# Side-chain preferences of a minibinder against the ribonuclease P protein component

A lone phenylalanine, borne on a helix, stood out among the arginines and lysines of the site studied on the ribonuclease P protein component. In bacteria, this protein assists the catalytic RNA that trims precursor tRNAs. All structures and binding effects described here were predicted by computation, and none was measured experimentally.

Target sequence: MSSAGLPREARLRRPGEFAALRNSSGRAGGRCFHLRYRDNELGGARLGLAISKRVSKRAVERNRIKRLVRESFRRVRHRLPAIDLMVMAREQAAGVPGPELLGELEALWQKLPTRTTDPAEPLKRSDGPSTIER

Starting minibinder, 73 residues: SVMEETRALLNFIVNNPDLKLSKEDKEKIKSLMEETRSFVKQSSLLSEDEKQEILEMIDEIYFFGGVGDEMVQ

Predicted complex (target, then binder):
């Protein structure tokens, strides 16, 4: 199974890219996953993913969790600002049904900043020029 | 303290990405981190936030240090 269409530019791969996340802009966590993130200047969000053998010694199980994380990220990537993310699975993730893992991941993504981060900007008010019919 | 020592080890590993740890060093790090994980999980004196932070740093030490874990994309 491929990374569910996650393009190469959406993945962290190099040790230096992961090392930069030590100086993260923020963190979020849940029962099964924790993540760090940091702004990037590359125009889109990128995912780094780590799933230790401590989570499961079975490669099939680790690959299942990897697939679920990548698929969830792919679906929300367009809403995210240009950030690098490092997602790590906790031991508690092993054996958890897919719908529960996906639910936690969706909640984690909601803790991240959004593409439009300044609600006070006048041009973004809901009743602005974009609603004028005349 | 356990927090400070764990942070110092993580910082060392992350700031030296070209460092190749010996097999012996990796085994010593793994043993120390497993003791630390057990201590943290059993502690009644650490807050839940402190426990979470230490356990997260341990996961990162394993990941960035290549200590007994597989790295994934």
């Amino acid at each position: 199974m491929s990374s569910a269409g996650l393009p190469r530019e959406a993945r962290l791969r190099r040790p230096g890219e992961f090392a930069a996340l030590r100086n993260s802009s923020g963190r979020a966590g849940g029962r099964c996953f924790h993540l760090r993130y940091r702004d990037n200047e590359l125009g889109g969000a990128r995912l780094g993913l780590a799933i230790s053998k401590r989570v499961s010694k079975r490669a099939v199980e680790r690959n299942r969790i990897k697939r679920l994380v990548r698929e969830s990220f792919r679906r929300v990537r367009h809403r995210l600002p240009a950030i690098d993310l490092m997602v790590m699975a906790r031991e508690q993730a092993a054996g958890v049904p897919g719908p529960e893992l996906l639910g936690e991941l969706e909640a984690l993504w909601q803790k991240l900043p959004t593409r439009t981060t300044d609600p006070a900007e006048p041009l973004k008010r809901s009743d602005g020029p974009s609603t004028i019919e005349r | 303290s356990v927090m400070e020592e764990t942070r110092a080890l993580l910082n060392f590993i992350v700031n030296n990405p070209d460092l190749k740890l010996s097999k012996e060093d990796k085994e010593k790090i793994k043993s120390l981190m497993e003791e630390t994980r057990s201590f943290v999980k059993q502690s009644s004196l650490l807050s839940e936030d402190e426990k979470q932070e230490i356990l997260e740093m341990i996961d990162e030490i394993y990941f960035f240090g290549g200590v007994g874990d597989e790295m994934v994309q």

The binder met the target with three helices and a short C-terminal strand. Each variant was made from the best design so far, called the reference, and was compared with it.

## The helical face and the terminal strand

The swap Phe64Trp, in the binder's third helix, left predicted binding essentially unchanged. Phenylalanine had rested against target Phe18, and the larger indole also reached Leu21, Arg22 and Met86. Binder Val72 picked up target Phe18, but contacts elsewhere with target Met88, Lys53 and Lys66 disappeared. Gains and losses may have cancelled, and the starting design remained the reference.

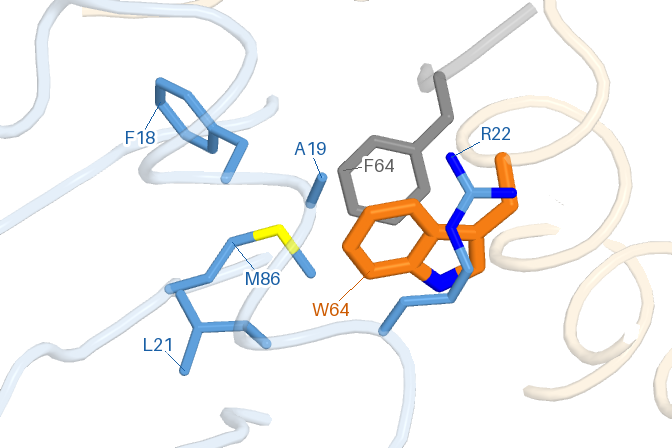
Phe64Trp beside target Phe18, Leu21, Arg22 and Met86, with the old side chain in gray, the new one in orange and target residues in blue. Here and below, any dashes link polar atoms that lie close in one sampled model; the discussion ignores those that don't recur across predictions.

Val14Gln/Asn15Trp, in the first helix, reduced predicted binding. Val14 had lain against target Arg22, whereas Asn15 had no lasting partner. The variant could not be placed reliably on the target, so its contacts offered no explanation, and neither swap could be singled out.

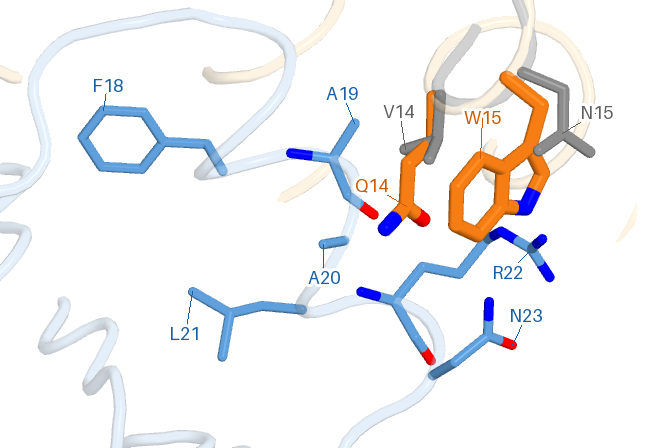
Val14Gln/Asn15Trp superimposed on the reference pose, near target Phe18, Arg22 and Asn23.

For Met71Asp/Val72Leu, in the strand, the predicted effect was strongly positive. Met71 had made no consistent contact, but Asp71 formed salt bridges with target Arg62 and Lys66, and its backbone hydrogen-bonded to that of target Ile51. Leu72 touched target Phe18, where valine had met Leu49 and Lys66. Elsewhere, binder Ile13 and Pro17 engaged target Arg22 and binder Arg37 paired with target Glu91, while binder Glu70 left target Lys53. A carboxylate between basic side chains plausibly anchored the strand, although the swaps were not tested separately. Both were carried forward in the new reference.

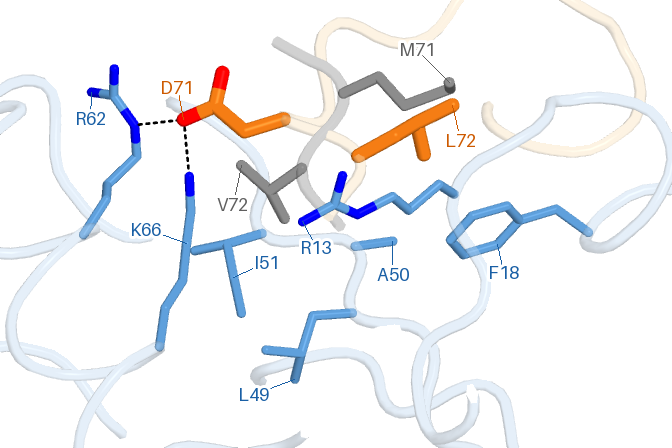
Met71Asp/Val72Leu with target Phe18, Leu49, Ile51, Arg62 and Lys66.

## The helices and the loop before the strand

Gln52Tyr/Phe64Glu, both in the third helix, was predicted to be highly damaging. Gln52 had only grazed target Arg31, Arg90 and Gln92. Phe64, in this reference, had nestled among target Leu21, Arg22, Arg36 and Met86, with a backbone hydrogen bond to Arg22. No dependable pose emerged for the variant. Placing a charge against leucine and methionine was a likely cost, though the tyrosine may have contributed.

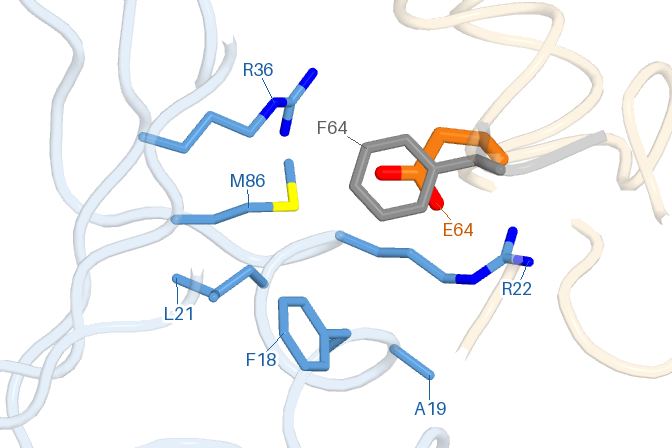
Phe64Glu overlaid on the reference pose, among target Leu21, Arg22, Arg36 and Met86.

With Val14Arg, the design became far less likely to bind, by the model. The arginine still touched target Arg22 and added a hydrogen bond to Asn23, but it brought like charges together. Target Arg22 lost its hydrogen bond to the binder's Ile13 backbone and its contact with Pro17, and binder Asp59 lost a hydrogen bond to target His34. Repulsion probably unsettled a region where the small, neutral valine had fitted.

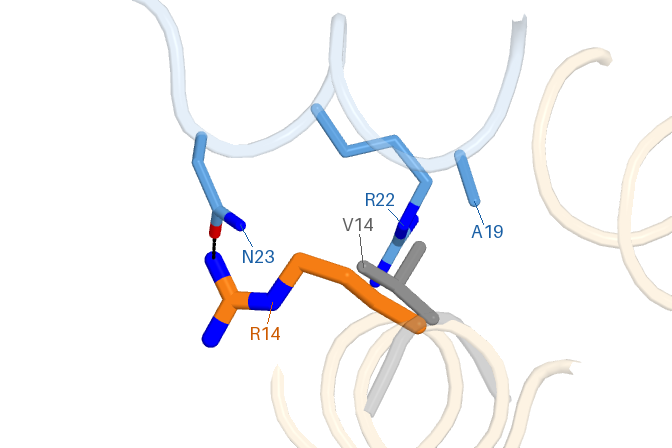
Val14Arg near target Ala19, Arg22 and Asn23, with the earlier binder laid onto the new pose.

The third-helix pair Glu60Lys/Phe64Tyr underperformed by a wide margin in silico. Glu60 had formed a salt bridge with target Arg36, which also bordered binder Phe64, and the variant had no trustworthy placement. Reversing a charge beside arginine would be expected to repel, and the tyrosine hydroxyl might have been hard to accommodate, but these effects could not be separated.

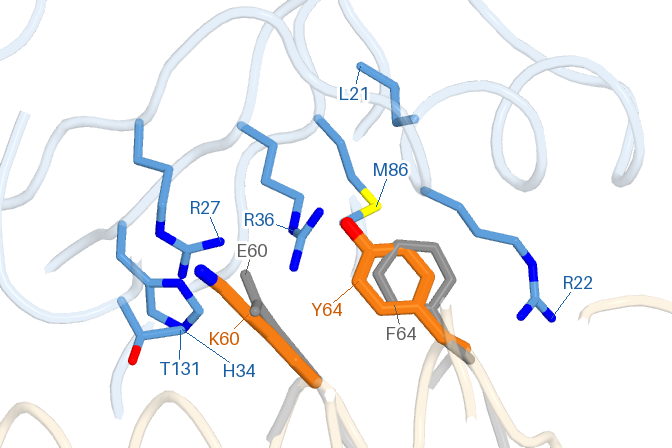
Glu60Lys/Phe64Tyr set onto the reference pose, with target Leu21, Arg22, Arg27, Arg36 and Met86.

Asp69Leu, in the loop leading into the strand, sharply reduced predicted binding. The aspartate had hydrogen-bonded to target Ser52 and the backbone of Lys53, while also leaning on that lysine. The variant's position on the target was uncertain. A leucine side chain cannot form such bonds, which suggested that the loop suited a short, polar residue.

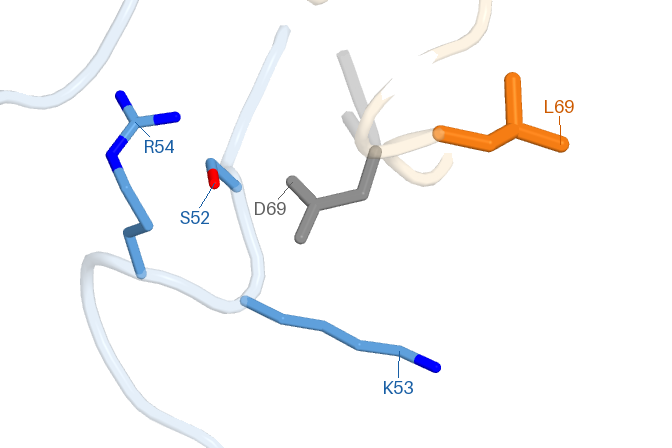
Asp69Leu alongside target Ser52, Lys53 and Arg54.

The predicted effect of Val14Trp/Glu53Thr was strongly negative. Tryptophan spread beyond valine's partner, target Arg22, to Leu21 and Arg36, whereas position 53 in the third helix made no steady contact before or after. The backbones of binder Ile13 and Phe64 lost their hydrogen bonds to target Arg22, as did binder Asp59 to target His34. The bulky ring may have displaced Arg22, although threonine, a poor helix former, could also have mattered.

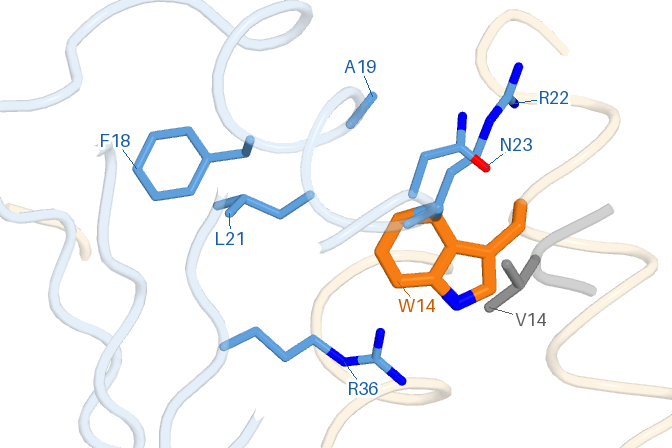
Val14Trp against target Leu21, Arg22 and Arg36.

Glu60Asp, which shortened a third-helix acid by one methylene, was predicted to be very damaging. Aspartate retained both the packing and the salt bridge with target Arg36, so the local contacts did not explain the result. Farther away, binder Ile13 and Pro17 parted from target Arg22, perhaps because the binder shifted to accommodate the shorter reach.

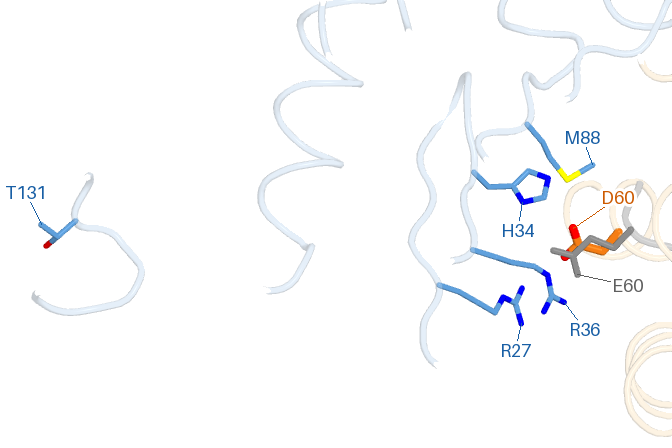
Glu60Asp with target Arg27, His34, Arg36 and Met88.

Arg37Leu/Glu60Ile, spanning the second and third helices, fell far below the reference in silico. Arg37 had paired with target Glu91 while lying near the like-charged Arg54, and Glu60 had paired with target Arg36. No convincing complex was obtained. Neither hydrophobic replacement could form a salt bridge, a plausible cause that could not be assigned to one position.

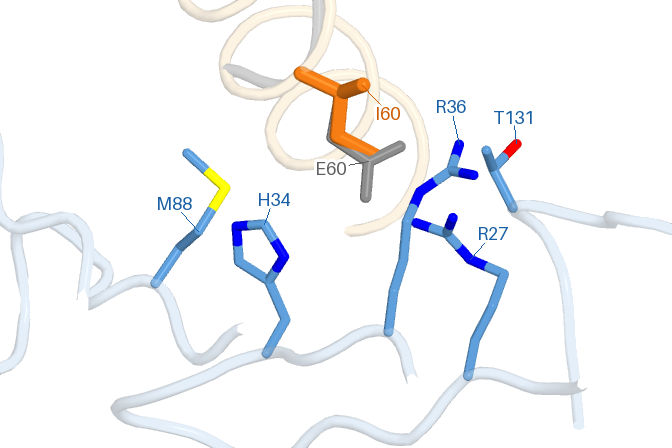
Glu60Ile mapped onto the reference pose, near target Arg27, His34 and Arg36.

## The polar rim around target Arg90 and Arg54

Glu56Ser, in the third helix, improved predicted binding. Glutamate had formed salt bridges with target Arg27 and Arg90; serine instead hydrogen-bonded to Arg90 and stayed against His34. The binder's Gln52 backbone gained a hydrogen bond to target Arg90, and binder Asp59 settled against His34, although binder Arg37 lost its bridge to target Glu91. The smaller side chain may have let the helix sit more snugly, outweighing the lost charge pairs. This variant became the reference.

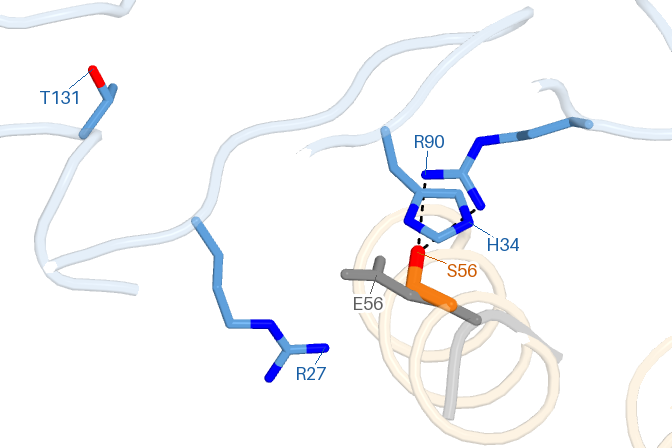
Glu56Ser beside target Arg27, His34 and Arg90.

Introducing Arg37Pro into the second helix made binding much less likely, by the model. Arginine had lain along target Arg54, whereas proline had no stable contact. Salt bridges from binder Glu34 to target Arg54 and from binder Glu60 to target Arg27 vanished. Binder Tyr62 now touched target Arg54, and binder Gln52 exchanged packing for a hydrogen bond at target Arg90. Proline lacks the amide hydrogen that a helix needs, and distortion probably outweighed any relief from repulsion.

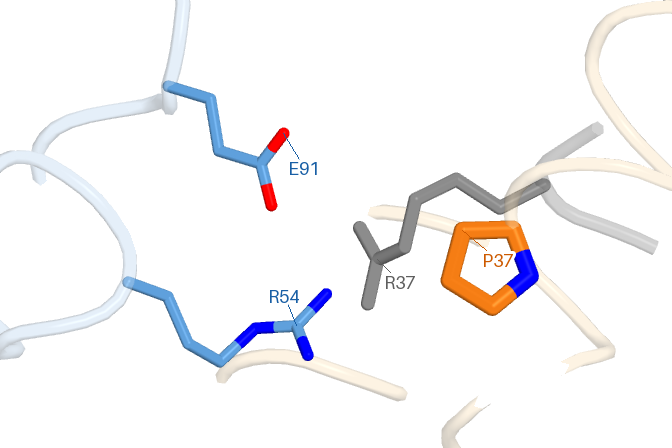
Arg37Pro with target Arg54 and Glu91.

## The nonpolar patch and the adjoining loop and strand

Phe63Leu/Phe64Met greatly reduced predicted binding. Phe63 had extended from the third helix to target Phe18, Ala50, Met86 and Met88, but leucine reached only the methionines. Met64 preserved most of its predecessor's contacts, though not that with target Met86. Binder Glu60 replaced Asp59 against target Met88, and hydrogen bonds from binder Ile13 and Asp69 were lost. The aliphatic pair apparently covered this patch less fully than the broad aromatic rings.

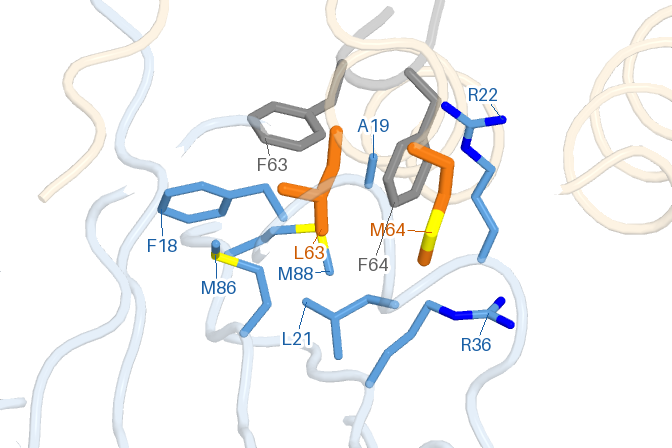
Phe63Leu/Phe64Met among target Phe18, Leu21, Arg22, Met86 and Met88.

Lys41Arg/Asp69Glu, which preserved both charges, had a large negative predicted effect. In the second helix, Arg41 maintained lysine's salt bridge with target Glu91. In the loop, Glu69 held none of aspartate's contacts with target Ser52 and Lys53. Taken with Asp69Leu, this suggested that length mattered alongside polarity at position 69, although a cost from Arg41 was not excluded.

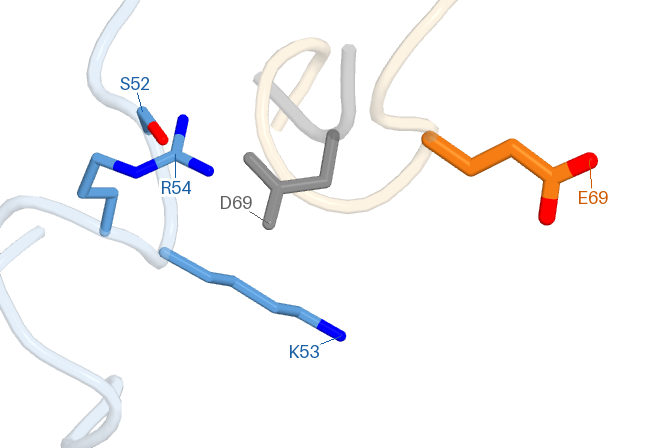
Asp69Glu next to target Ser52, Lys53 and Arg54.

The combination Phe63Leu/Glu70Asp underperformed severely in silico. Leu63 again failed to reach target Phe18 and Ala50. In the strand, Glu70 had lain across target Ala50, Ile51, Ser52 and Met88; aspartate gave up Ile51 and Met88 while adding a hydrogen bond to the Ser52 backbone. Binder Asp71 gained packing against target Lys66, but binder Ile13, Gln52 and Asp59 each lost contact with part of the site. Thinner coverage of the nonpolar surface was a reasonable explanation, though Phe63Leu was never tested alone.

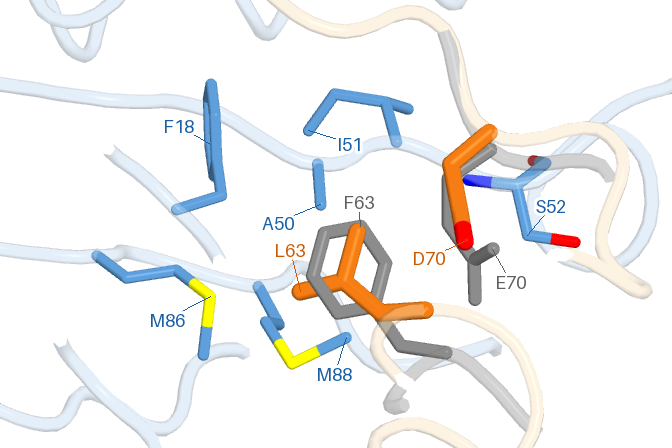
Phe63Leu/Glu70Asp with target Phe18, Ala50, Ile51, Ser52 and Met88.

The strand swap Glu70Phe was predicted to be advantageous. Phenylalanine met the same target residues as glutamate, namely Ala50, Ile51, Ser52 and Met88, and an uncharged ring probably suited this largely nonpolar surface better. Binder Asp71 gained packing against target Arg62, as did binder Leu72 against target Ala50. Binder Asp69 traded its side-chain hydrogen bonds for a backbone pairing with target Lys53, so those particular bonds appeared dispensable in this setting. The swap was retained.

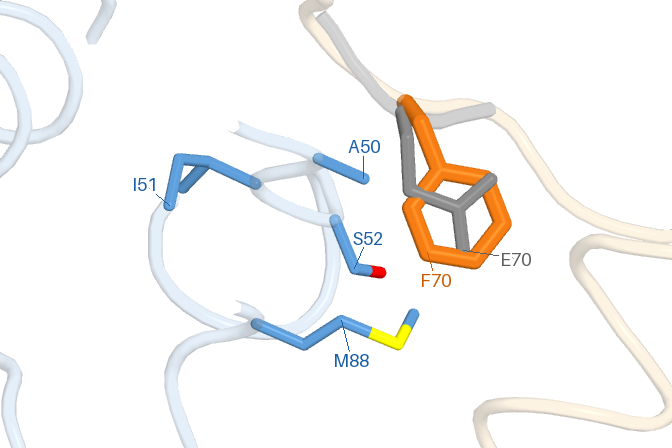
Glu70Phe over target Ala50, Ile51, Ser52 and Met88.

## The interface as a whole

The best design carried Glu56Ser/Glu70Phe/Met71Asp/Val72Leu. It far outperformed the starting design in silico, and its interface was predicted with confidence.

Final sequence: SVMEETRALLNFIVNNPDLKLSKEDKEKIKSLMEETRSFVKQSSLLSEDEKQEILSMIDEIYFFGGVGDFDLQ

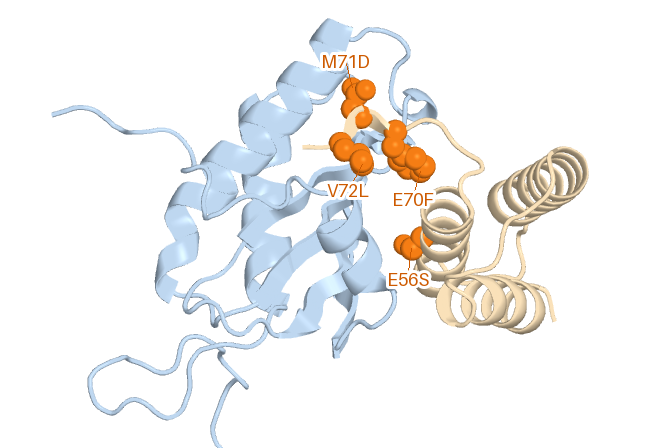
The final complex, with the target in pale blue, the binder in pale orange and side chains that differ from the start as orange spheres.

The predictions favored an aromatic centre, with binder Phe63, Phe64 and Phe70 covering target Phe18, Leu21, Ala50, Ile51, Met86 and Met88; tryptophan was tolerated at position 64 in the starting design. They also favored a terminal segment paired through its backbone with target Leu49, Ile51 and Lys53. This segment did best with aspartate at 69 and with the jointly introduced Asp71 and Leu72, the acid facing target Arg62 and Lys66.

Around that centre, the model preferred a compact valine at binder position 14 beside target Arg22, a small polar serine at 56 near target His34 and Arg90, and the full reach of glutamate at 60 toward target Arg27 and Arg36. Binder Glu34, Arg37 and Lys41 supplied further charge pairs with target Arg54 and Glu91.

The predictions disfavored positive charge at binder position 14, a shorter acid at 60, leucine at 69 and proline at 37. Paired swaps argued more tentatively against bulk at 14, loss of the acid at 60, a longer acid at 69 and loss of the rings at 63 and 64. Although the site was rich in basic residues, acids were not preferred everywhere: the predictions favored them where their length and placement suited a partner, and favored rings where the surface was nonpolar.